User: The target is the anti-sigma-F factor antagonist RsfA from Actinomycetes.

Target sequence: MNPTQAGSFTTPVSNALKATIQHHDSAVIIHARGEIDAANEHTWQDLVTKAAAATTAPEPLVVNLNGLDFMGCCAVAVLAHEAERCRRRGVDVRLVSRDRAVARIIHACGYGDVLPVHPTTESALSAT

Starting binder: SIEEILERLRTASPEEARDIIKRFWAEGERYTPEDWERLIDFLLENIDRWKKDGFFFPLRRGQ

In silico complex, binder last:
Amino acid sequence: MNPTQAGSFTTPVSNALKATIQHHDSAVIIHARGEIDAANEHTWQDLVTKAAAATTAPEPLVVNLNGLDFMGCCAVAVLAHEAERCRRRGVDVRLVSRDRAVARIIHACGYGDVLPVHPTTESALSAT
Amino acid sequence: SIEEILERLRTASPEEARDIIKRFWAEGERYTPEDWERLIDFLLENIDRWKKDGFFFPLRRGQ
Repeated sequence: MNPTQAGSFTTPVSNALKATIQHHDSAVIIHARGEIDAANEHTWQDLVTKAAAATTAPEPLVVNLNGLDFMGCCAVAVLAHEAERCRRRGVDVRLVSRDRAVARIIHACGYGDVLPVHPTTESALSAT
Repeated sequence: SIEEILERLRTASPEEARDIIKRFWAEGERYTPEDWERLIDFLLENIDRWKKDGFFFPLRRGQ
């Protein structure tokens, strides 16, 4: 199945960002694909905020980045700011990427302490 | 030809750099893991320049 229609949850024009929210047991998983930059930062922020609101402590919010082709520091900042808000209510935000560069990028953007990166979704879901 | 890419990036305008990065990504299978690491190293070493100009990092495709 290939749902090609864009949702109308925010701005009607979508750049190359495609993202979904999955409920996995009690955890919430974002699957992001394409690219995130300043042009679609607003869409990314709305999605992250929505997914975070659906996540209840002590369960994690997991963000799967394996489908991204390009990621700007603005995308990292959105995640980091949400992670700080989530931490205050007992929700961890954990990232997933097979690309070792992602962790390096996050640290260089200044958010390495806030956004742990796991190699697999399973690792992110089972972390304590 | 990773050396050519890095040399072009040293003096590229924001628009040129974006094009160079996207072309690198599109041809990414022609580059070694070491080439990818060198590009990321370069972008990270110049991150203040890139953040101001709205640059983004190419990521290797997930399957």

All structures and binding effects here are computed predictions, not measurements.

What do the binder edits p.Lys22His and p.Phe57Met do?

Model: Lys22 salt-bridges target Glu35 and touches Phe70; Phe57 meets target Ile105 and shares a backbone hydrogen bond with Met71. The pair is predicted to weaken binding. Met57 keeps those contacts, but His22 trades the salt bridge for a hydrogen bond, possibly losing charge attraction.

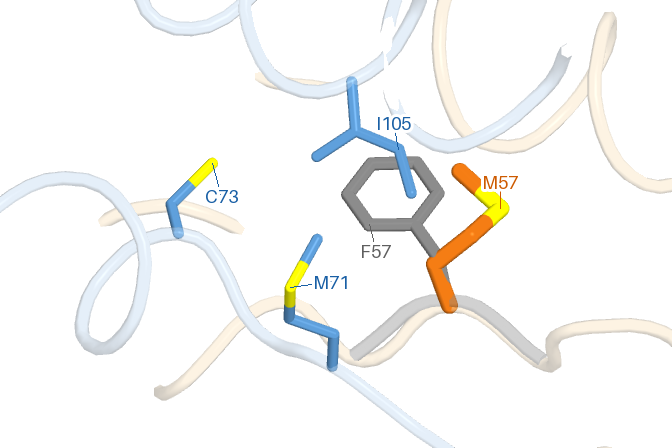
Binder p.Phe57Met (old side chain gray, new orange) with target Met71, Cys73 and Ile105 (blue). Only one of the repeated predictions is pictured each time, with dashes for its possible hydrogen bonds; only those that persist from model to model count as bonds in the text.

User: What about p.Gly54Asn and p.Phe56Val?

Model: In the binder's loop, Gly54 has no steady contact, while Phe56 touches target Phe70 and Met71. This step is predicted to strengthen binding and becomes the baseline. Asn54 grazes target Ala38 and Val56 adds target Asp37, perhaps seating the loop better.

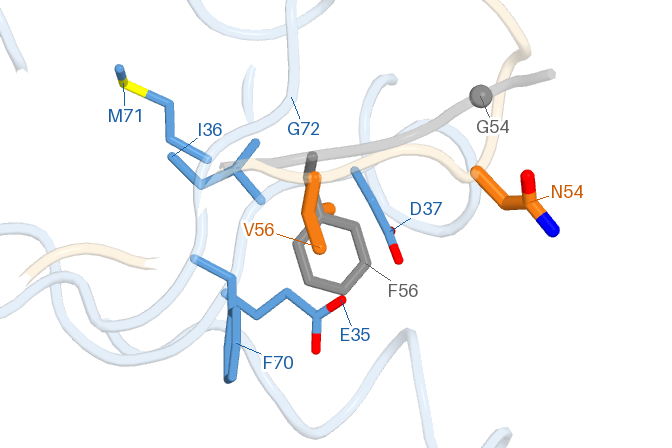
Edits p.Phe56Val and p.Gly54Asn with target Asp37, Phe70 and Met71.

User: And p.Lys22Tyr with p.Leu44Lys?

Model: Lys22, in helix 2, pairs with target Glu35; Leu44, in helix 3, rests against target Arg104 and Ile105. Binding is predicted to weaken sharply. No reliable pose emerges, though losing a salt bridge and placing positive charge near target Arg104 could both hurt.

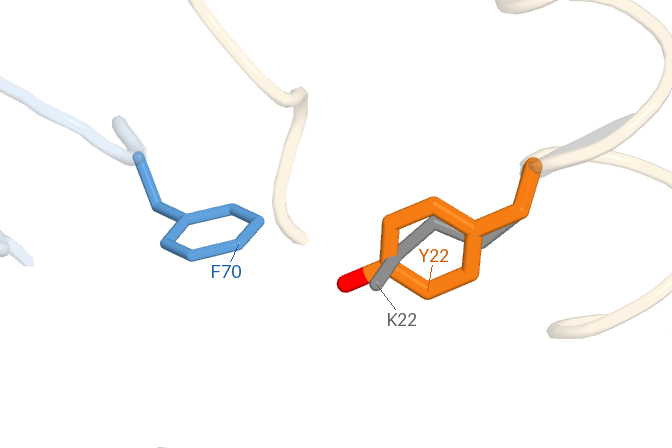
Edit p.Lys22Tyr with target Phe70, the old binder overlaid on the new pose.

User: Suppose p.Leu44Lys comes with p.Trp25Tyr?

Model: Trp25 lies against target Asp69 and Phe70, and Leu44 against target Arg104 and Ile105. Predicted binding again weakens greatly, with placement uncertain. Lys44 is the shared suspect, but neither step isolates it.

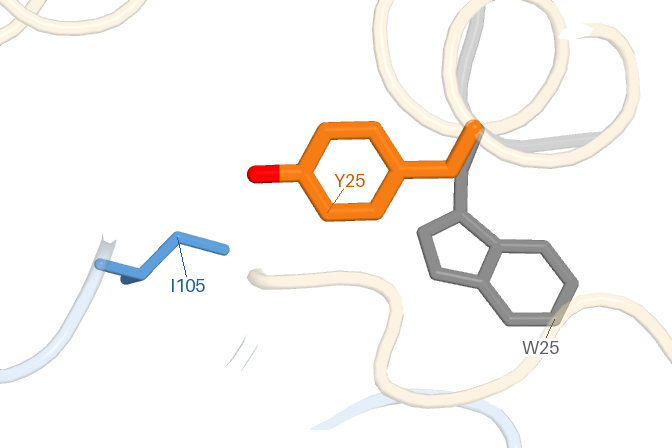
Edit p.Trp25Tyr with target Ile105, the old binder overlaid on the new pose.

User: How about p.Pro58Phe and p.Leu59Tyr?

Model: Pro58 touches target Phe70; Leu59 nestles among target Leu68, Asp69 and Val102, bonding to Asp69 backbone to backbone. These edits are predicted to weaken binding severely. The new contacts are uncertain, but two aromatic rings may crowd this loop.

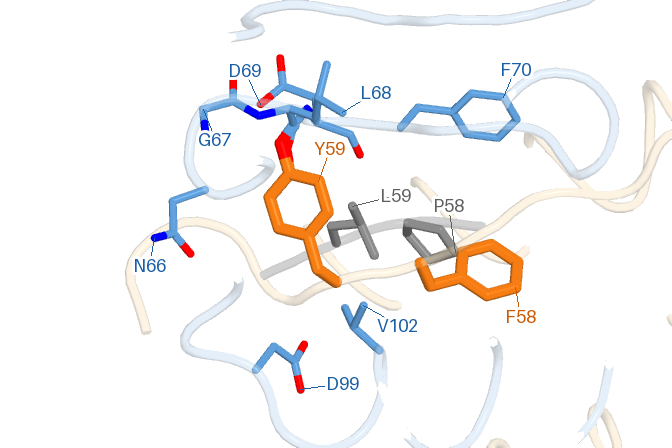
Edits p.Leu59Tyr and p.Pro58Phe with target Leu68, Asp69, Phe70 and Val102.

User: What follows from p.Ile40Met and p.Arg60Pro?

Model: Ile40, in helix 3, touches target Ala101, and Arg60's backbone hydrogen-bonds to target Asp99. Predicted binding is about unchanged, so the baseline stays. Met40 adds target Ile105, Pro60 touches target Asp99 without that bond, and binder Arg61 loses its salt bridge to target Asp69. Gains and losses may cancel.

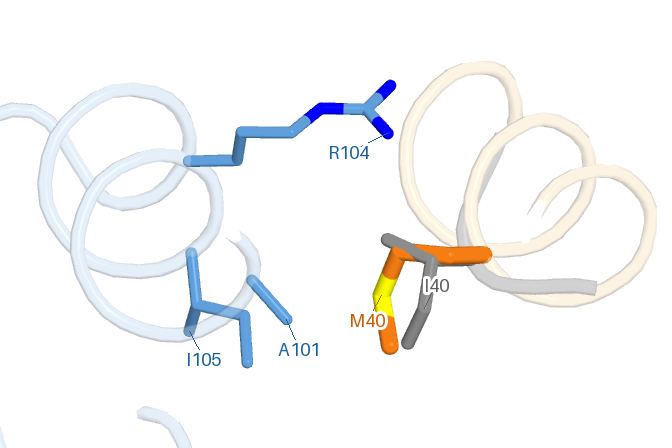
Edit p.Ile40Met with target Ala101, Arg104 and Ile105.

User: And p.Leu44Ala with p.Val56Phe?

Model: Leu44 contacts target Arg104 and Ile105; Val56 contacts target Asp37, Phe70 and Met71. Binding is predicted to hold steady, and neither edit is kept. Ala44 only brushes target Ala108, and Phe56 retains just target Phe70. Binder Ile40 and Ile47 gain target Ile105 and Cys109 respectively, perhaps compensating, although other contacts disappear.

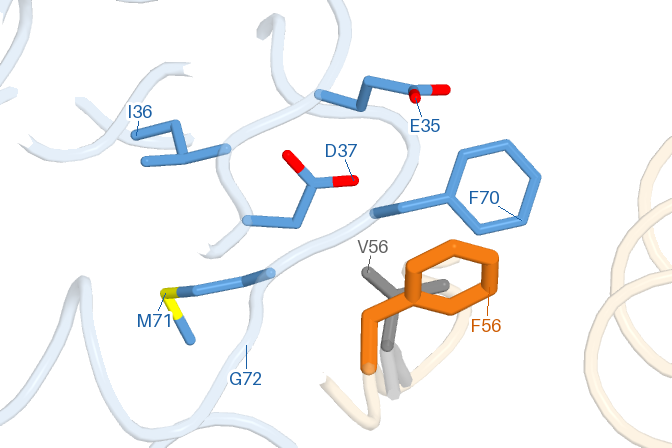
Edit p.Val56Phe with target Asp37, Phe70 and Met71.

User: What about p.Val56Gly and p.Phe57Asn?

Model: Val56 covers target Asp37, Phe70 and Met71, while Phe57 engages target Met71 and Ile105. The prediction is much weaker binding, without a dependable pose. Removing adjacent hydrophobic side chains probably costs packing and loosens the loop.

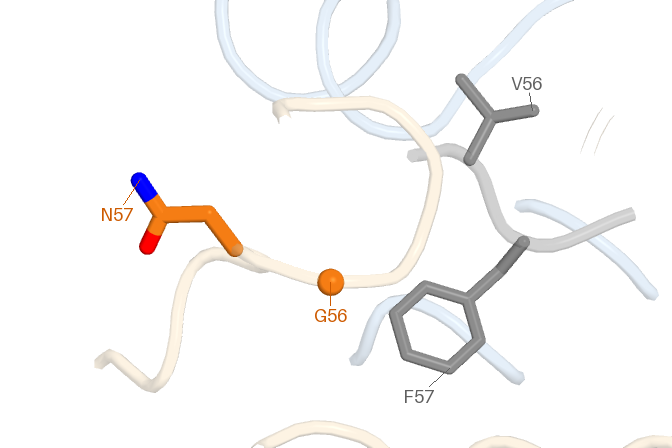
Edits p.Val56Gly and p.Phe57Asn, the old binder overlaid on the new pose, with no target residue near enough to draw.

User: And p.Trp25Tyr with p.Pro58Asn?

Model: Both original residues touch target Phe70, and Trp25 also meets target Asp69. Together the edits are predicted to weaken binding greatly. The pose is unresolved; losing proline's rigidity could matter, but Tyr25 may contribute too.

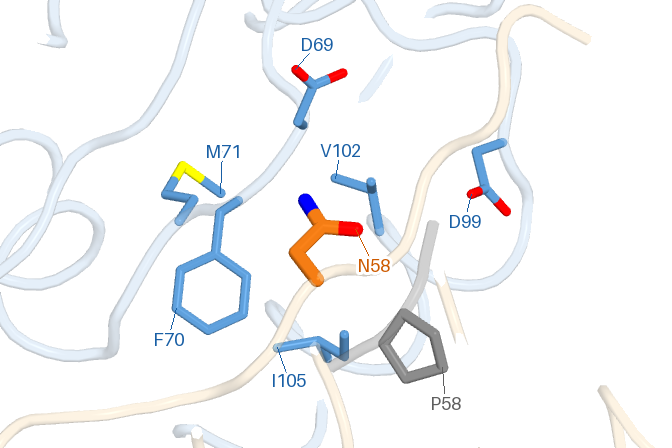
Edit p.Pro58Asn with target Asp69, Phe70 and Met71.

User: What do p.Gly28Ser and p.Asp53Ser do?

Model: Neither Gly28 in helix 2 nor Asp53 in the loop steadily touches the target. The pair is predicted to strengthen binding and joins the baseline. The serines make no lasting contacts either, so contacts do not explain the gain.

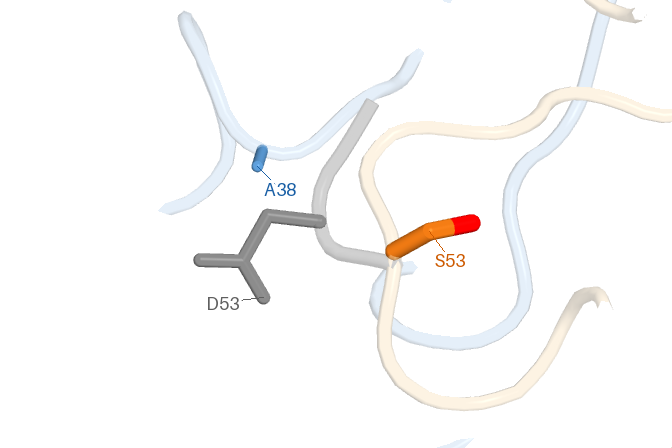
Edit p.Asp53Ser with target Ala38.

User: How about p.Arg18Asn and p.Lys22Leu?

Model: From helix 2, Arg18 salt-bridges target Glu35 and Asp37, and Lys22 also pairs with that glutamate. Predicted binding weakens markedly. Asn18 loses steady contact, while Leu22 touches target Thr11 and Phe70. Leaving the acidic patch without positive partners is a likely cause.

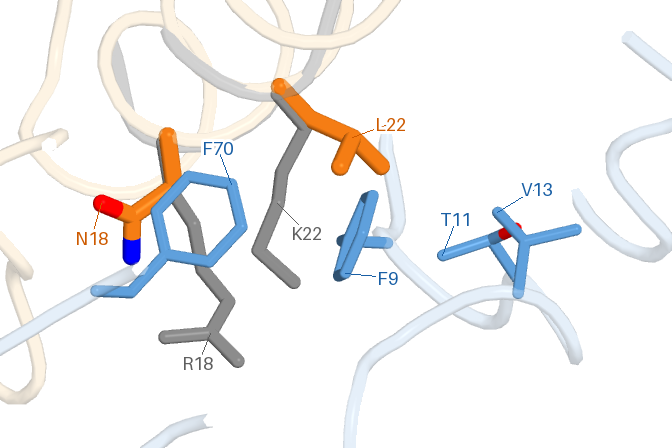
Edits p.Lys22Leu and p.Arg18Asn with target Thr11 and Phe70, the old binder overlaid on the new pose.

User: And p.Glu7Arg with p.Trp25Asp?

Model: Glu7, in helix 1, has no stable contact; Trp25 touches target Asp69 and Phe70. Little change in binding is predicted, and the baseline stands. Arg7 finds no partner and Asp25 keeps target Phe70, while binder Leu59 and Arg61 gain packing against target Met71 and Asp69 respectively. The large ring appears dispensable here.

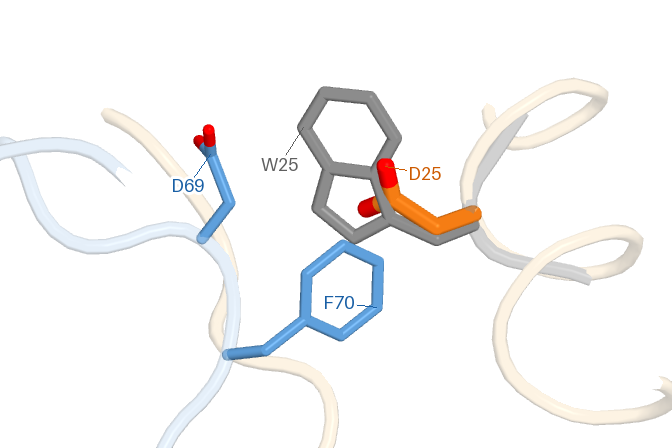
Edit p.Trp25Asp with target Asp69 and Phe70.

User: What about p.Thr11Glu and p.Ile40Met?

Model: Thr11, in helix 1, lacks steady contact, and Ile40 touches target Ala101. This step is predicted to strengthen binding, so both edits carry forward. Glu11 remains unengaged, while flexible Met40 also reaches target Ile105. That packing may help, but Met40 brought no net gain alongside Pro60, and its effect is never isolated.

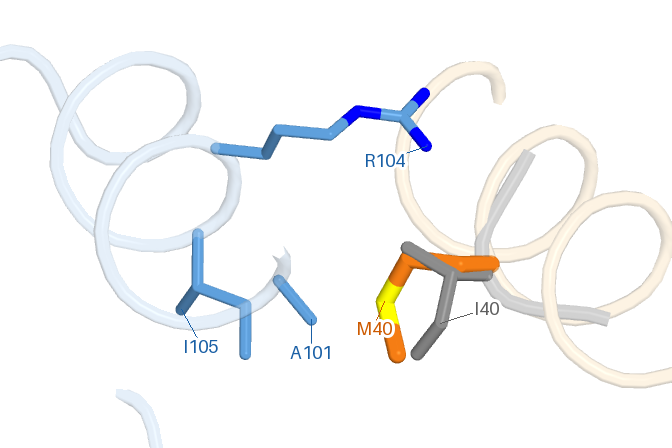
Edit p.Ile40Met with target Ala101, Arg104 and Ile105.

User: Then p.Met40Asp with p.Phe57Val?

Model: Met40 touches target Ala101 and Ile105; Phe57 now touches target Cys73 and Ile105. Binding is predicted to weaken substantially. Asp40 merely skims target Ala101 and Arg104, while Val57 keeps its backbone bond but loses target Cys73. Reduced hydrophobic coverage probably outweighs contacts gained elsewhere in the loop.

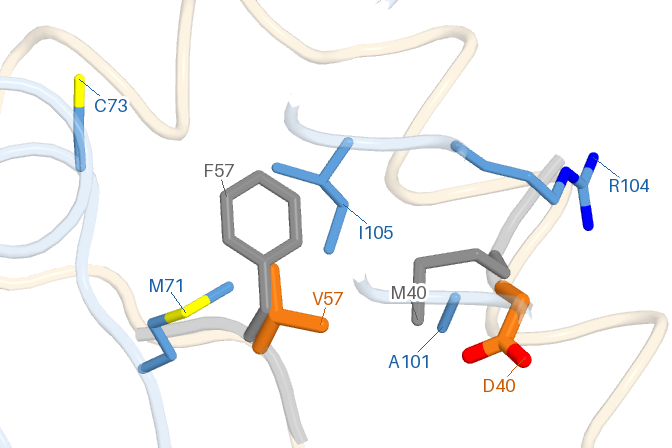
Edits p.Phe57Val and p.Met40Asp with target Met71, Cys73, Ala101 and Ile105.

User: And p.Leu44Val with p.Phe55Tyr?

Model: Leu44 leans on target Arg104 and Ile105, while loop residue Phe55 grazes target Gly72 and Cys73. These edits are predicted to weaken binding greatly. Tyr55 keeps those light contacts, but Val44 shifts to target Ala108. Since Ala44 was tolerated alongside Phe56, lost bulk seems an incomplete explanation; valine's branching, awkward in helices, or tyrosine's hydroxyl may matter.

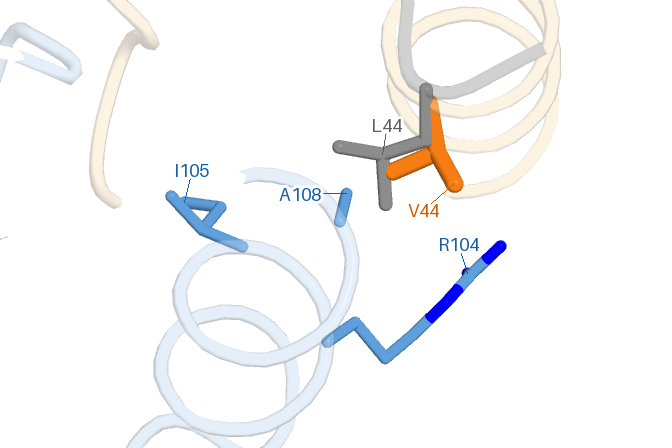
Edit p.Leu44Val with target Arg104, Ile105 and Ala108.

User: What about p.Arg18Tyr and p.Arg61His?

Model: Arg18 salt-bridges target Glu35 and Asp37, and Arg61 pairs with target Asp69. Predicted binding stays roughly level, leaving the baseline in place. Tyr18 hydrogen-bonds to target Glu35, while His61 bonds to target Leu65, Asn66, Leu68, Ser97 and Arg98, mostly through backbone atoms. This network may offset the lost salt bridges.

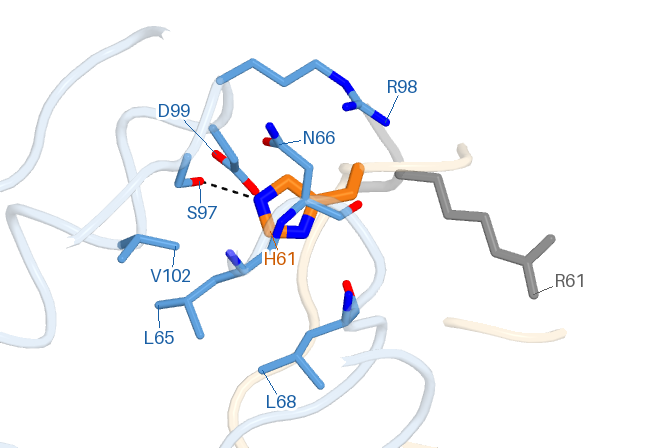
Edit p.Arg61His with target Leu65, Asn66, Leu68, Ser97 and Arg98.

User: Which design comes out best, and what does this target want?

Model: The best design is: SIEEILERLREASPEEARDIIKRFWAESERYTPEDWERLMDFLLENIDRWKKSNFVFPLRRGQ

It carries p.Thr11Glu, p.Gly28Ser, p.Ile40Met, p.Asp53Ser, p.Gly54Asn and p.Phe56Val. It is predicted to bind far more strongly than the start, with a confidently modelled interface.

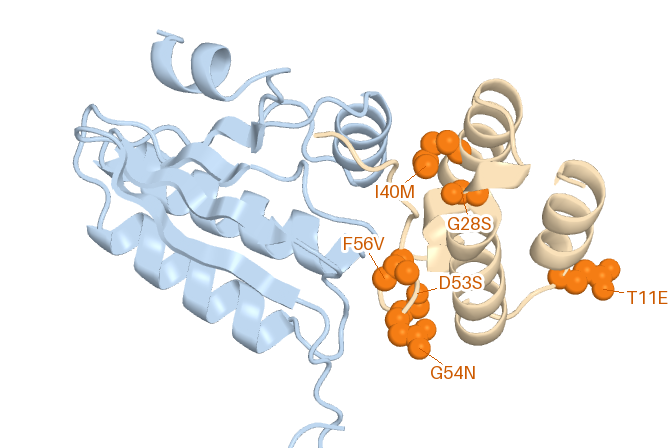
The final complex, with the target pale blue, the binder pale orange and changed side chains as orange spheres.

The predictions favor a hydrophobic binder loop of Val56, Phe57, Pro58 and Leu59 around target Phe70, with backbone hydrogen bonds to target Asp69 and Met71. Binder Ile21 and Trp25 also cover that phenylalanine, though Trp25 appears replaceable in some settings.

On the binder's helices, they favor positive Arg18 and Lys22 facing the target's Glu35 and Asp37 patch, nonpolar Met40, Leu44 and Ile47 along target Ala101, Ile105 and Ala108, and acidic Asp41 opposite target Arg104. Binder position 61 seems to suit either a salt bridge or hydrogen bonds.

They argue against removing both positive charges at binder positions 18 and 22, and against histidine or tyrosine at 22, tyrosine at 25, aspartate at 40, or lysine or valine at 44. Shrinking Phe57, replacing Pro58 and enlarging Leu59 also look risky. Because the edits come in pairs, each single-position preference remains an inference.